The target is a DUF3077 domain-containing protein.

Target sequence: MTTDNGKTPLTPGKTRFYQGEGKDAQPLFCIEPGIPCQHAREQASELMDYVRHLTLVGVMDEDPRMVWAAHYLSALAKALMDDAELGMAH

Starting binder: LSEELAEELKEALEELVEKAPKLRRLIKDEDVSDEEFQEAGQEALDAVFEAHIRAAELFGWNEANDPPNPAARANR

Backbone model:
Amino acid sequence: MTTDNGKTPLTPGKTRFYQGEGKDAQPLFCIEPGIPCQHAREQASELMDYVRHLTLVGVMDEDPRMVWAAHYLSALAKALMDDAELGMAH
Amino acid sequence: LSEELAEELKEALEELVEKAPKLRRLIKDEDVSDEEFQEAGQEALDAVFEAHIRAAELFGWNEANDPPNPAARANR
Repeated sequence: MTTDNGKTPLTPGKTRFYQGEGKDAQPLFCIEPGIPCQHAREQASELMDYVRHLTLVGVMDEDPRMVWAAHYLSALAKALMDDAELGMAH
Repeated sequence: LSEELAEELKEALEELVEKAPKLRRLIKDEDVSDEEFQEAGQEALDAVFEAHIRAAELFGWNEANDPPNPAARANR
């Protein structure tokens, strides 16, 4: 289902993120293969809007948890964008 | 100094306010190339990172409540 040659670019599922620390660290998540790249990009754009809001409010309220949450979500958005980029033919 | 950091934070927030909403517009525009979208995304991500760093430096935030962050592997 996800390997259709019908010109719909699909995520390859190669972008991993949320690595822990330490010598045995490995990523907690990987982008699923077979997602339409446009859908992945749409989700990333929505996440970045949440990130913008959390960052602004977190700075105004001097609340590091909101800014950390925004930074955490931005890593997910980056992973979506990176995997979608791989799925597209440059 | 702290005045310099506050100005740098303000600049980072202005970039964030400009760059992040651009992605929602670009995703709906059929004429936007893959490269244009990816570049806009990276610019927004850079603004988020800068805002985080500047806020942490200005407000003296530490790692006490830090979640794992795969985008920043060094001591934050």

All structures and affinity changes here are computed from modelled interfaces, not measured.

The first mutant of the starting binder, the initial template, is D34→K + F37→Q + Q38→M + H52→Y. D34 forms a salt bridge with target R41, F37 rests on target R41 and M81, Q38 hydrogen-bonds to target E85, and H52 meets target V67 and H71. The combination is expected to reduce affinity sharply. No reliable pose emerges, and no single substitution can be blamed.

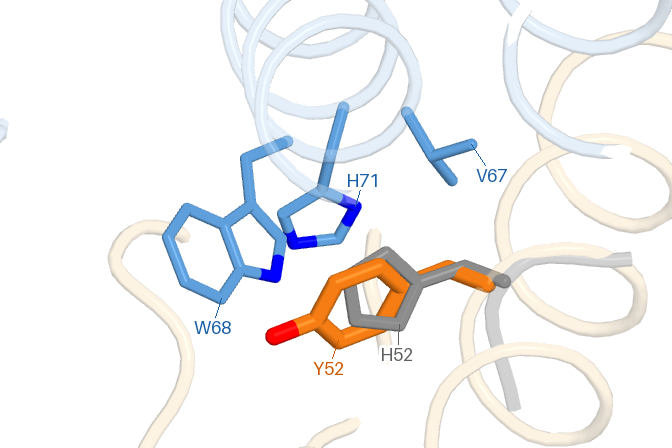
H52→Y beside target V67, W68 and H71, with the old side chain gray, the new one orange and target residues blue. Throughout, dashed lines are the polar contacts of just the one model drawn; some don't hold up in repeat predictions, and the text doesn't count them.

A20→R + F37→M + F59→Y + W61→G alters both helices and the following loop. A20 touches target R52, F37 target R41 and M81, F59 target V59 and E62, and W61 the target stretch from E62 to V67. A large reduction in affinity is expected. Docking becomes uncertain, perhaps partly because glycine cannot replace tryptophan's broad surface.

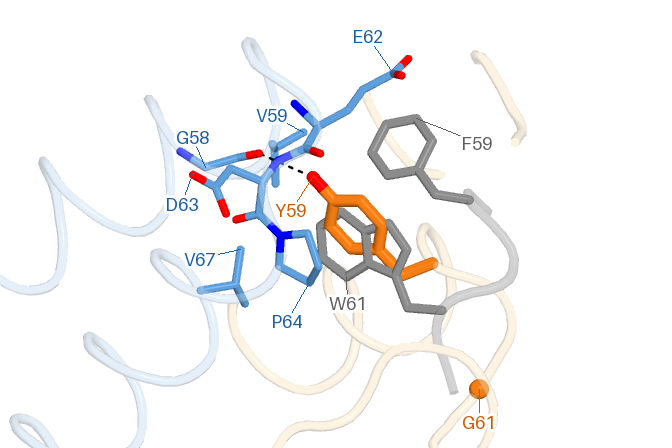
F59→Y + W61→G with target G58, V59, E62, D63, P64 and V67.

F59→K changes only the helix 2 ring lying against target V59 and E62. It is expected to reduce affinity greatly. The model cannot place this binder convincingly, suggesting that nonpolar cover matters more here than a possible charge pair with E62.

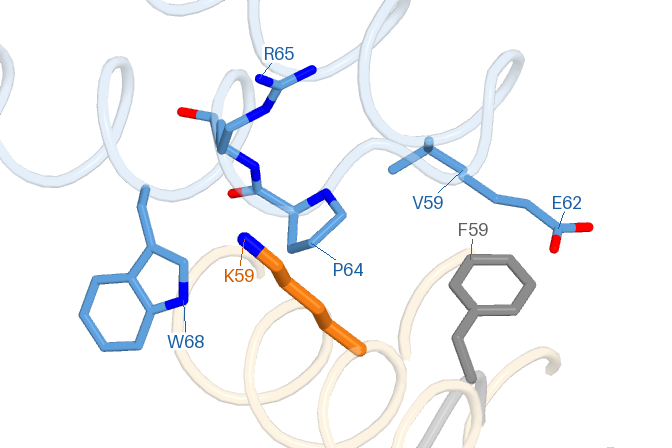
F59→K, overlaid on the template's pose, near target V59, E62, P64, R65 and W68.

N69→R replaces a loop residue that grazes target W68 and H71. Affinity is expected to stay about the same. The arginine finds no lasting partner, and the template is kept.

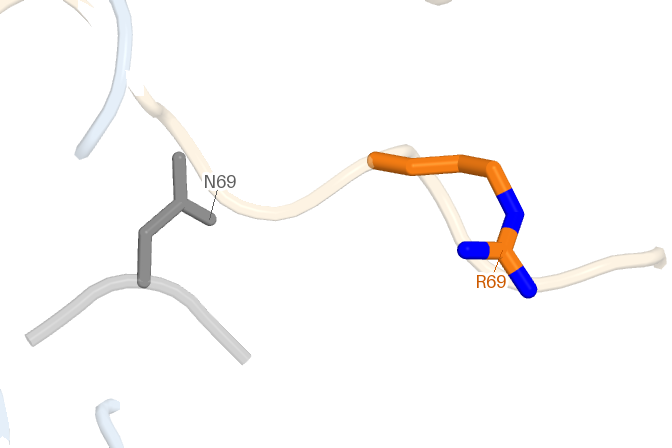
N69→R, with the old binder overlaid on the new pose and no target residue close enough to draw.

In helix 2, A51→Q lengthens a side chain that just reaches target T55. The expected result is much lower affinity. No dependable complex forms, possibly because glutamine needs more room than this spot offers.

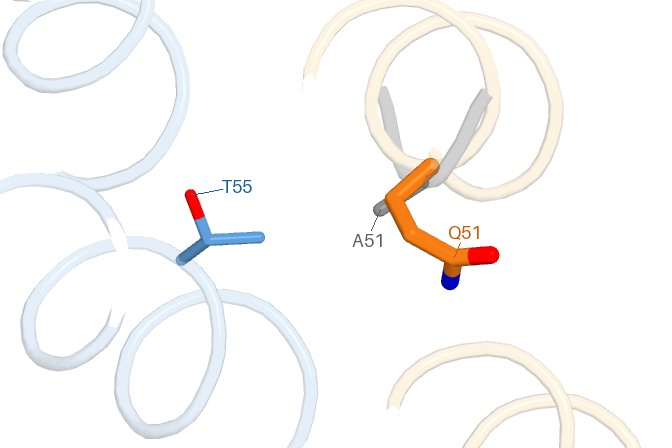
A51→Q next to target T55.

Next comes I27→A + F37→N + F49→Y + N69→D. I27 sits against target Q38, R41 and E42, F37 against target R41 and M81, and F49 against target H71, while N69 skims target W68 and H71. This mutant is expected to reduce affinity heavily. Its pose is unresolved, and lost hydrophobic bulk at binder positions 27 and 37 is one possible cause.

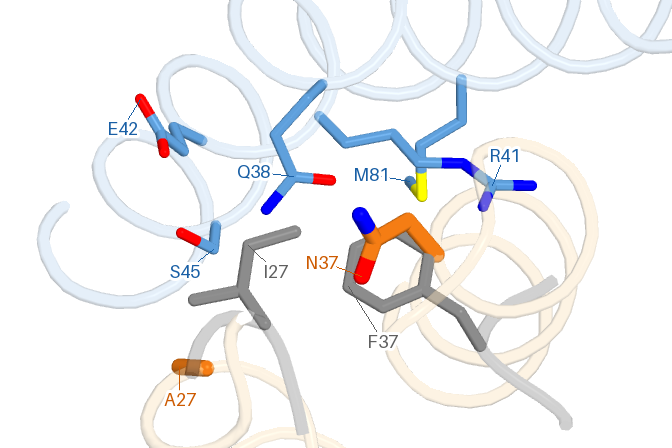
I27→A + F37→N, overlaid on the template's pose, with target Q38, R41, E42, S45 and M81.

A56→M changes a helix 2 residue with no consistent target contact. It is expected to enhance affinity. The methionine reaches target W68, and its flexible nonpolar chain probably covers ring surface that alanine leaves open. This mutant becomes the template.

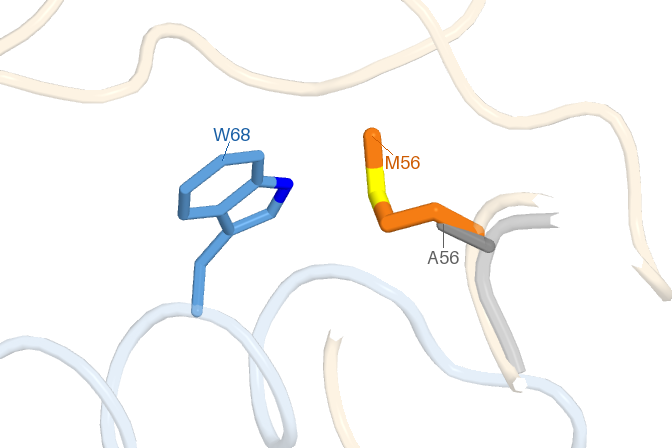
A56→M beside target W68.

D66→G removes a loop side chain lightly touching target P64 and W68. Reduced affinity is expected. Glycine only brushes W68, and although binder P67 gains contact with that ring, binder R24 loses its salt bridge to target E46. A looser loop may be responsible.

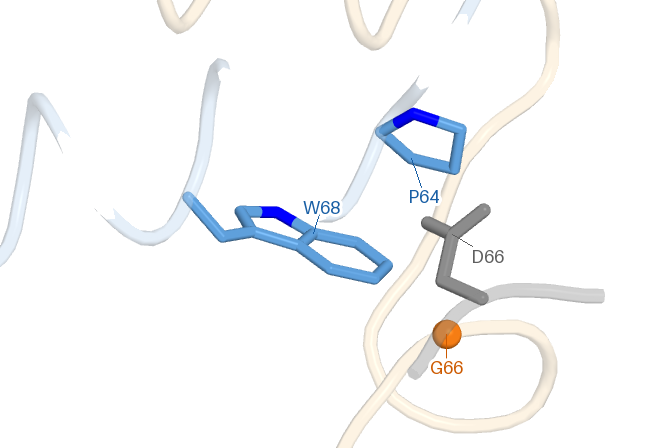
D66→G with target P64 and W68.

In L23→R + F37→W + P70→V + A71→G, the original L23 contacts target S45 and M48, F37 target R41 and M81, and P70 target Y72; A71 has no regular partner. Affinity is expected to fall steeply. The binding mode is uncertain, and a charge beside target M48 is only one suspect.

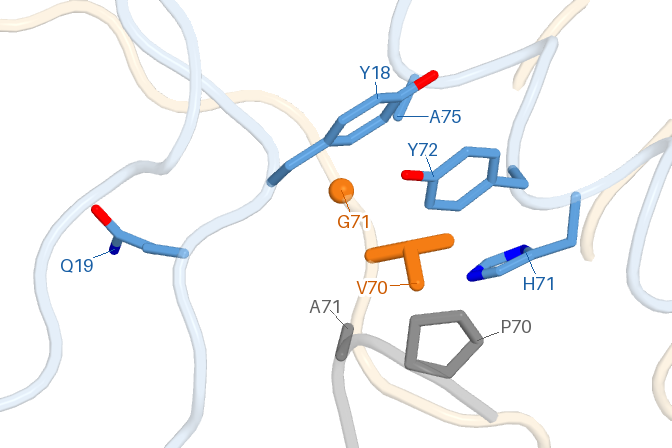
P70→V + A71→G, overlaid on the template's pose, near target Y18, Q19, H71, Y72 and A75.

L13→I reshapes a helix 1 side chain nestled against target L56 and V59. The substitution is expected to reduce affinity. Isoleucine makes only glancing contact with target T55, L56 and V59, so branching nearer the backbone seems to fit this patch less well.

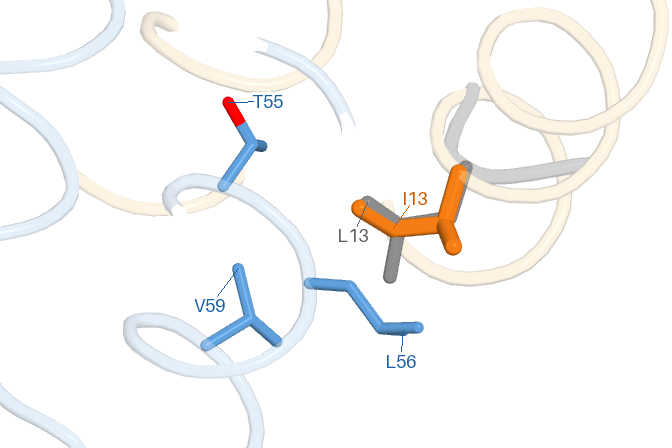
L13→I facing target T55, L56 and V59.

V48→L enlarges the helix 2 residue resting on target V51. A marked reduction in affinity is expected. Leucine touches both V51 and target T55, but binder R24 loses its salt bridge to target E46. The extra bulk may push the helices out of alignment.

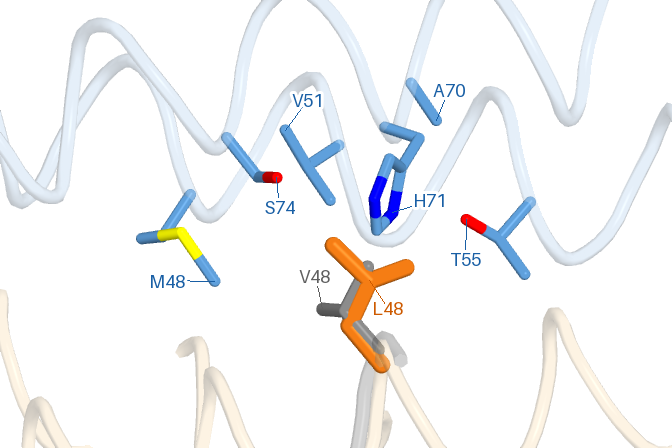
V48→L among target M48, V51, T55, A70, H71 and S74.

L23→D + D31→E + D34→E + F37→N involves L23 on target S45 and M48, the unengaged loop residue D31, D34 on target R41 and M88, and F37 on target R41 and M81. Together they are expected to reduce affinity drastically. No trustworthy pose results, plausibly because two hydrophobic contacts turn polar.

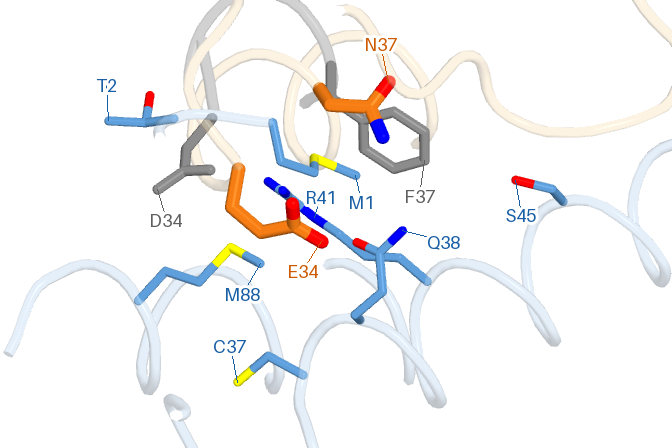
D34→E + F37→N, overlaid on the template's pose, with target M1, T2, C37, Q38, R41, S45 and M88.

D34→N neutralizes the helix 2 residue that pairs with target R41 and touches target M88. This is expected to enhance affinity greatly. Asparagine hydrogen-bonds to R41 and to the backbone of target E85 while leaning on E85 and M88, though binder H52 loses contact with target W68. An amide can both donate and accept hydrogen bonds, and probably suits the acidic E85 better than aspartate does. The mutant is the new template.

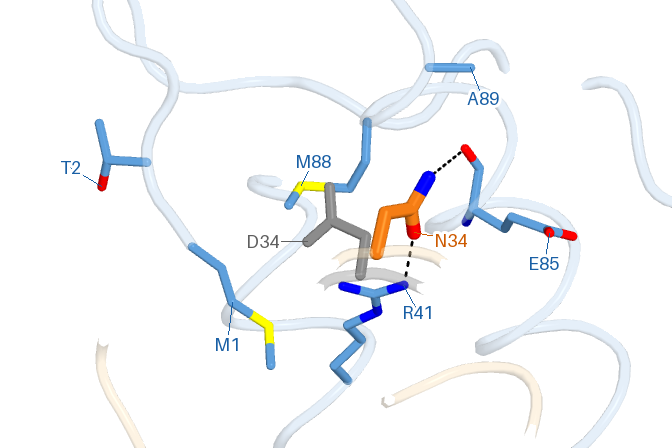
D34→N with target M1, T2, R41, E85, M88 and A89.

The next mutant is I27→V + V48→A + N65→F + N69→P. I27 contacts target Q38, R41 and E42, and V48 target V51; in the loop, N65 is unengaged and N69 grazes target H71. Enhanced affinity is expected. V27 keeps a backbone hydrogen bond to target Q38, A48 touches the target only lightly, F65 settles on target P64, and P69 brushes target E21. Binder A20 shifts from target R52 to M48, binder L23 gains a backbone hydrogen bond to target S45, and binder F49 engages target H71. The added ring and reduced bulk may both help, but neither is isolated. All four substitutions enter the template.

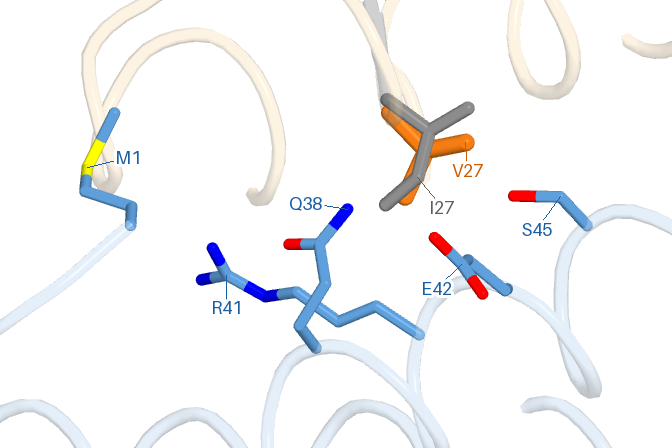
I27→V with target M1, Q38, R41, E42 and S45.

A44→R replaces a helix 2 alanine at the edge of target M48. It is expected to reduce affinity substantially. Arginine still only skims M48, and despite new helix 2 contacts with target K78 and M81, binder A20, P21 and R24 each lose packing. The long side chain may pry helix 1 away.

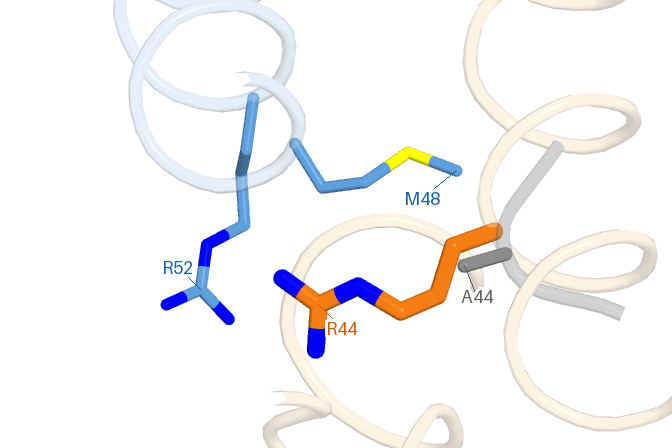
A44→R near target M48 and R52.

In L16→A + Q38→F + F65→Q + A71→V, L16 starts on target R52 and T55, Q38 on target E85 and F65 on target P64, with A71 free. Affinity is expected to drop considerably. F38 spreads over target R41, M81, A84, E85 and M88, but A16, Q65 and V71 hold no contacts, and binder L23 and N34 lose hydrogen bonds. The new packing apparently cannot offset these losses.

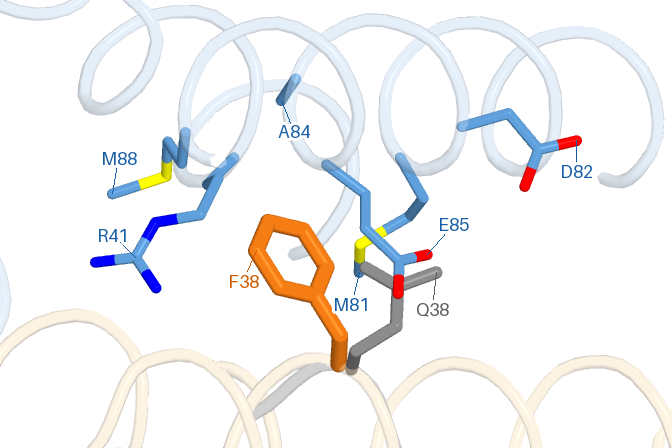
Q38→F with target R41, M81, D82, A84, E85 and M88.

Q38→E charges the binder residue hydrogen-bonded to target E85. No real change in affinity is expected. A new salt bridge to target R41 is probably cancelled by repulsion from E85, and the template keeps glutamine.

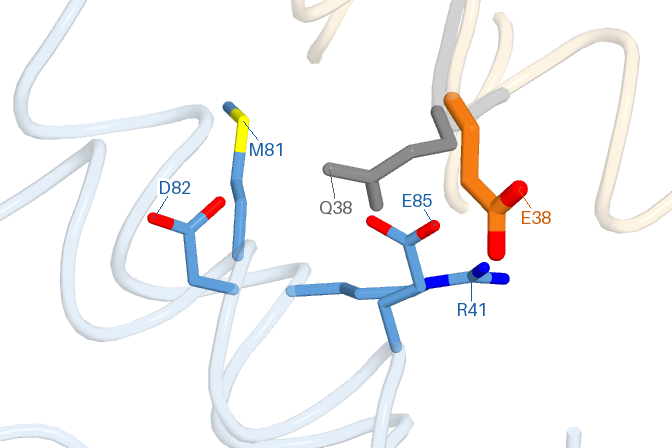
Q38→E with target R41, M81, D82 and E85.

K28→R swaps the helix 1 lysine that forms a salt bridge with target E42. Affinity is expected to hold steady. Arginine makes no lasting contact, while binder N34 gains packing on target R41, so the bridge seems dispensable. Lysine stays.

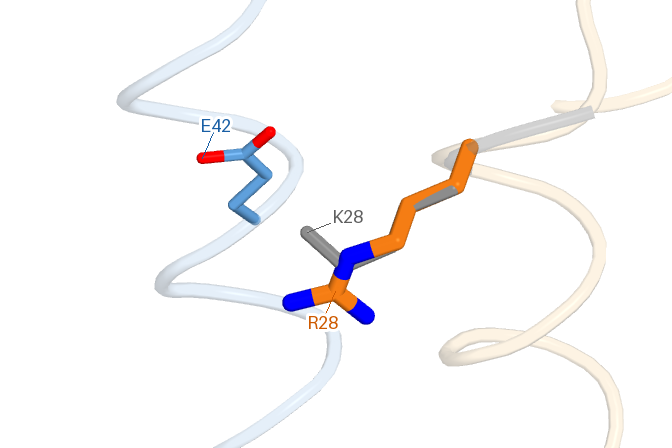
K28→R beside target E42.

P69→F replaces the loop proline that brushes target E21. The substitution is expected to leave affinity essentially unchanged. The ring meets target Y72, but this peripheral contact seems to add little, and it is not adopted.

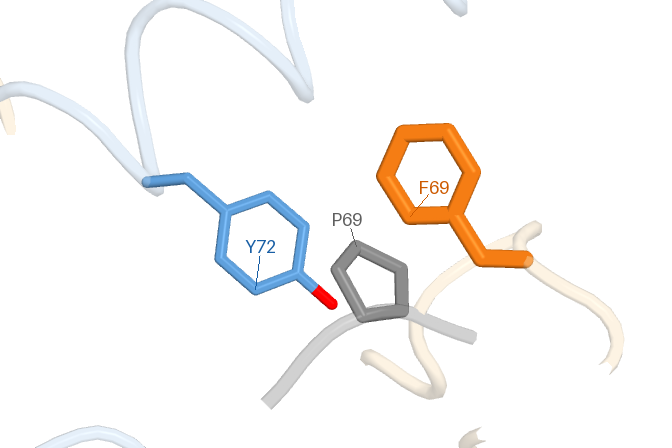
P69→F beside target Y72, with the old binder overlaid on the new pose.

The best design carries I27→V + D34→N + V48→A + A56→M + N65→F + N69→P. It has a confidently modelled interface and is expected to bind much more tightly than the start.

Final binder: LSEELAEELKEALEELVEKAPKLRRLVKDEDVSNEEFQEAGQEALDAAFEAHIRAMELFGWNEAFDPPPPAARANR

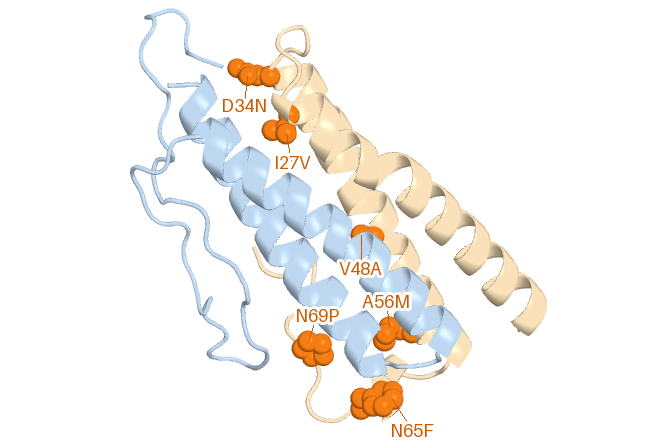
The whole final complex, with the target pale blue, the binder pale orange and side chains that differ from the start as orange spheres.

The predictions favor two binder helices laying nonpolar side chains along the target's helical face. Binder L13 suits target L56 and V59, methionine at binder 56 covers target W68, and binder 59 does far better as phenylalanine than as lysine. Binder L16, L23, F37, L45, F49, H52, W61 and F65 supply further packing, though none is tested alone; every mutant replacing F37 loses its pose, but each has other substitutions too.

Among polar contacts, the predictions favor a neutral amide at binder 34, between target R41 and E85, and the final model keeps binder R24 paired with target E46 and D49. Binder 28, 38 and 69 tolerate the single substitutions tried without benefit. The changes to avoid are added bulk at binder 44, 48 and 51, isoleucine at 13 and glycine at 66.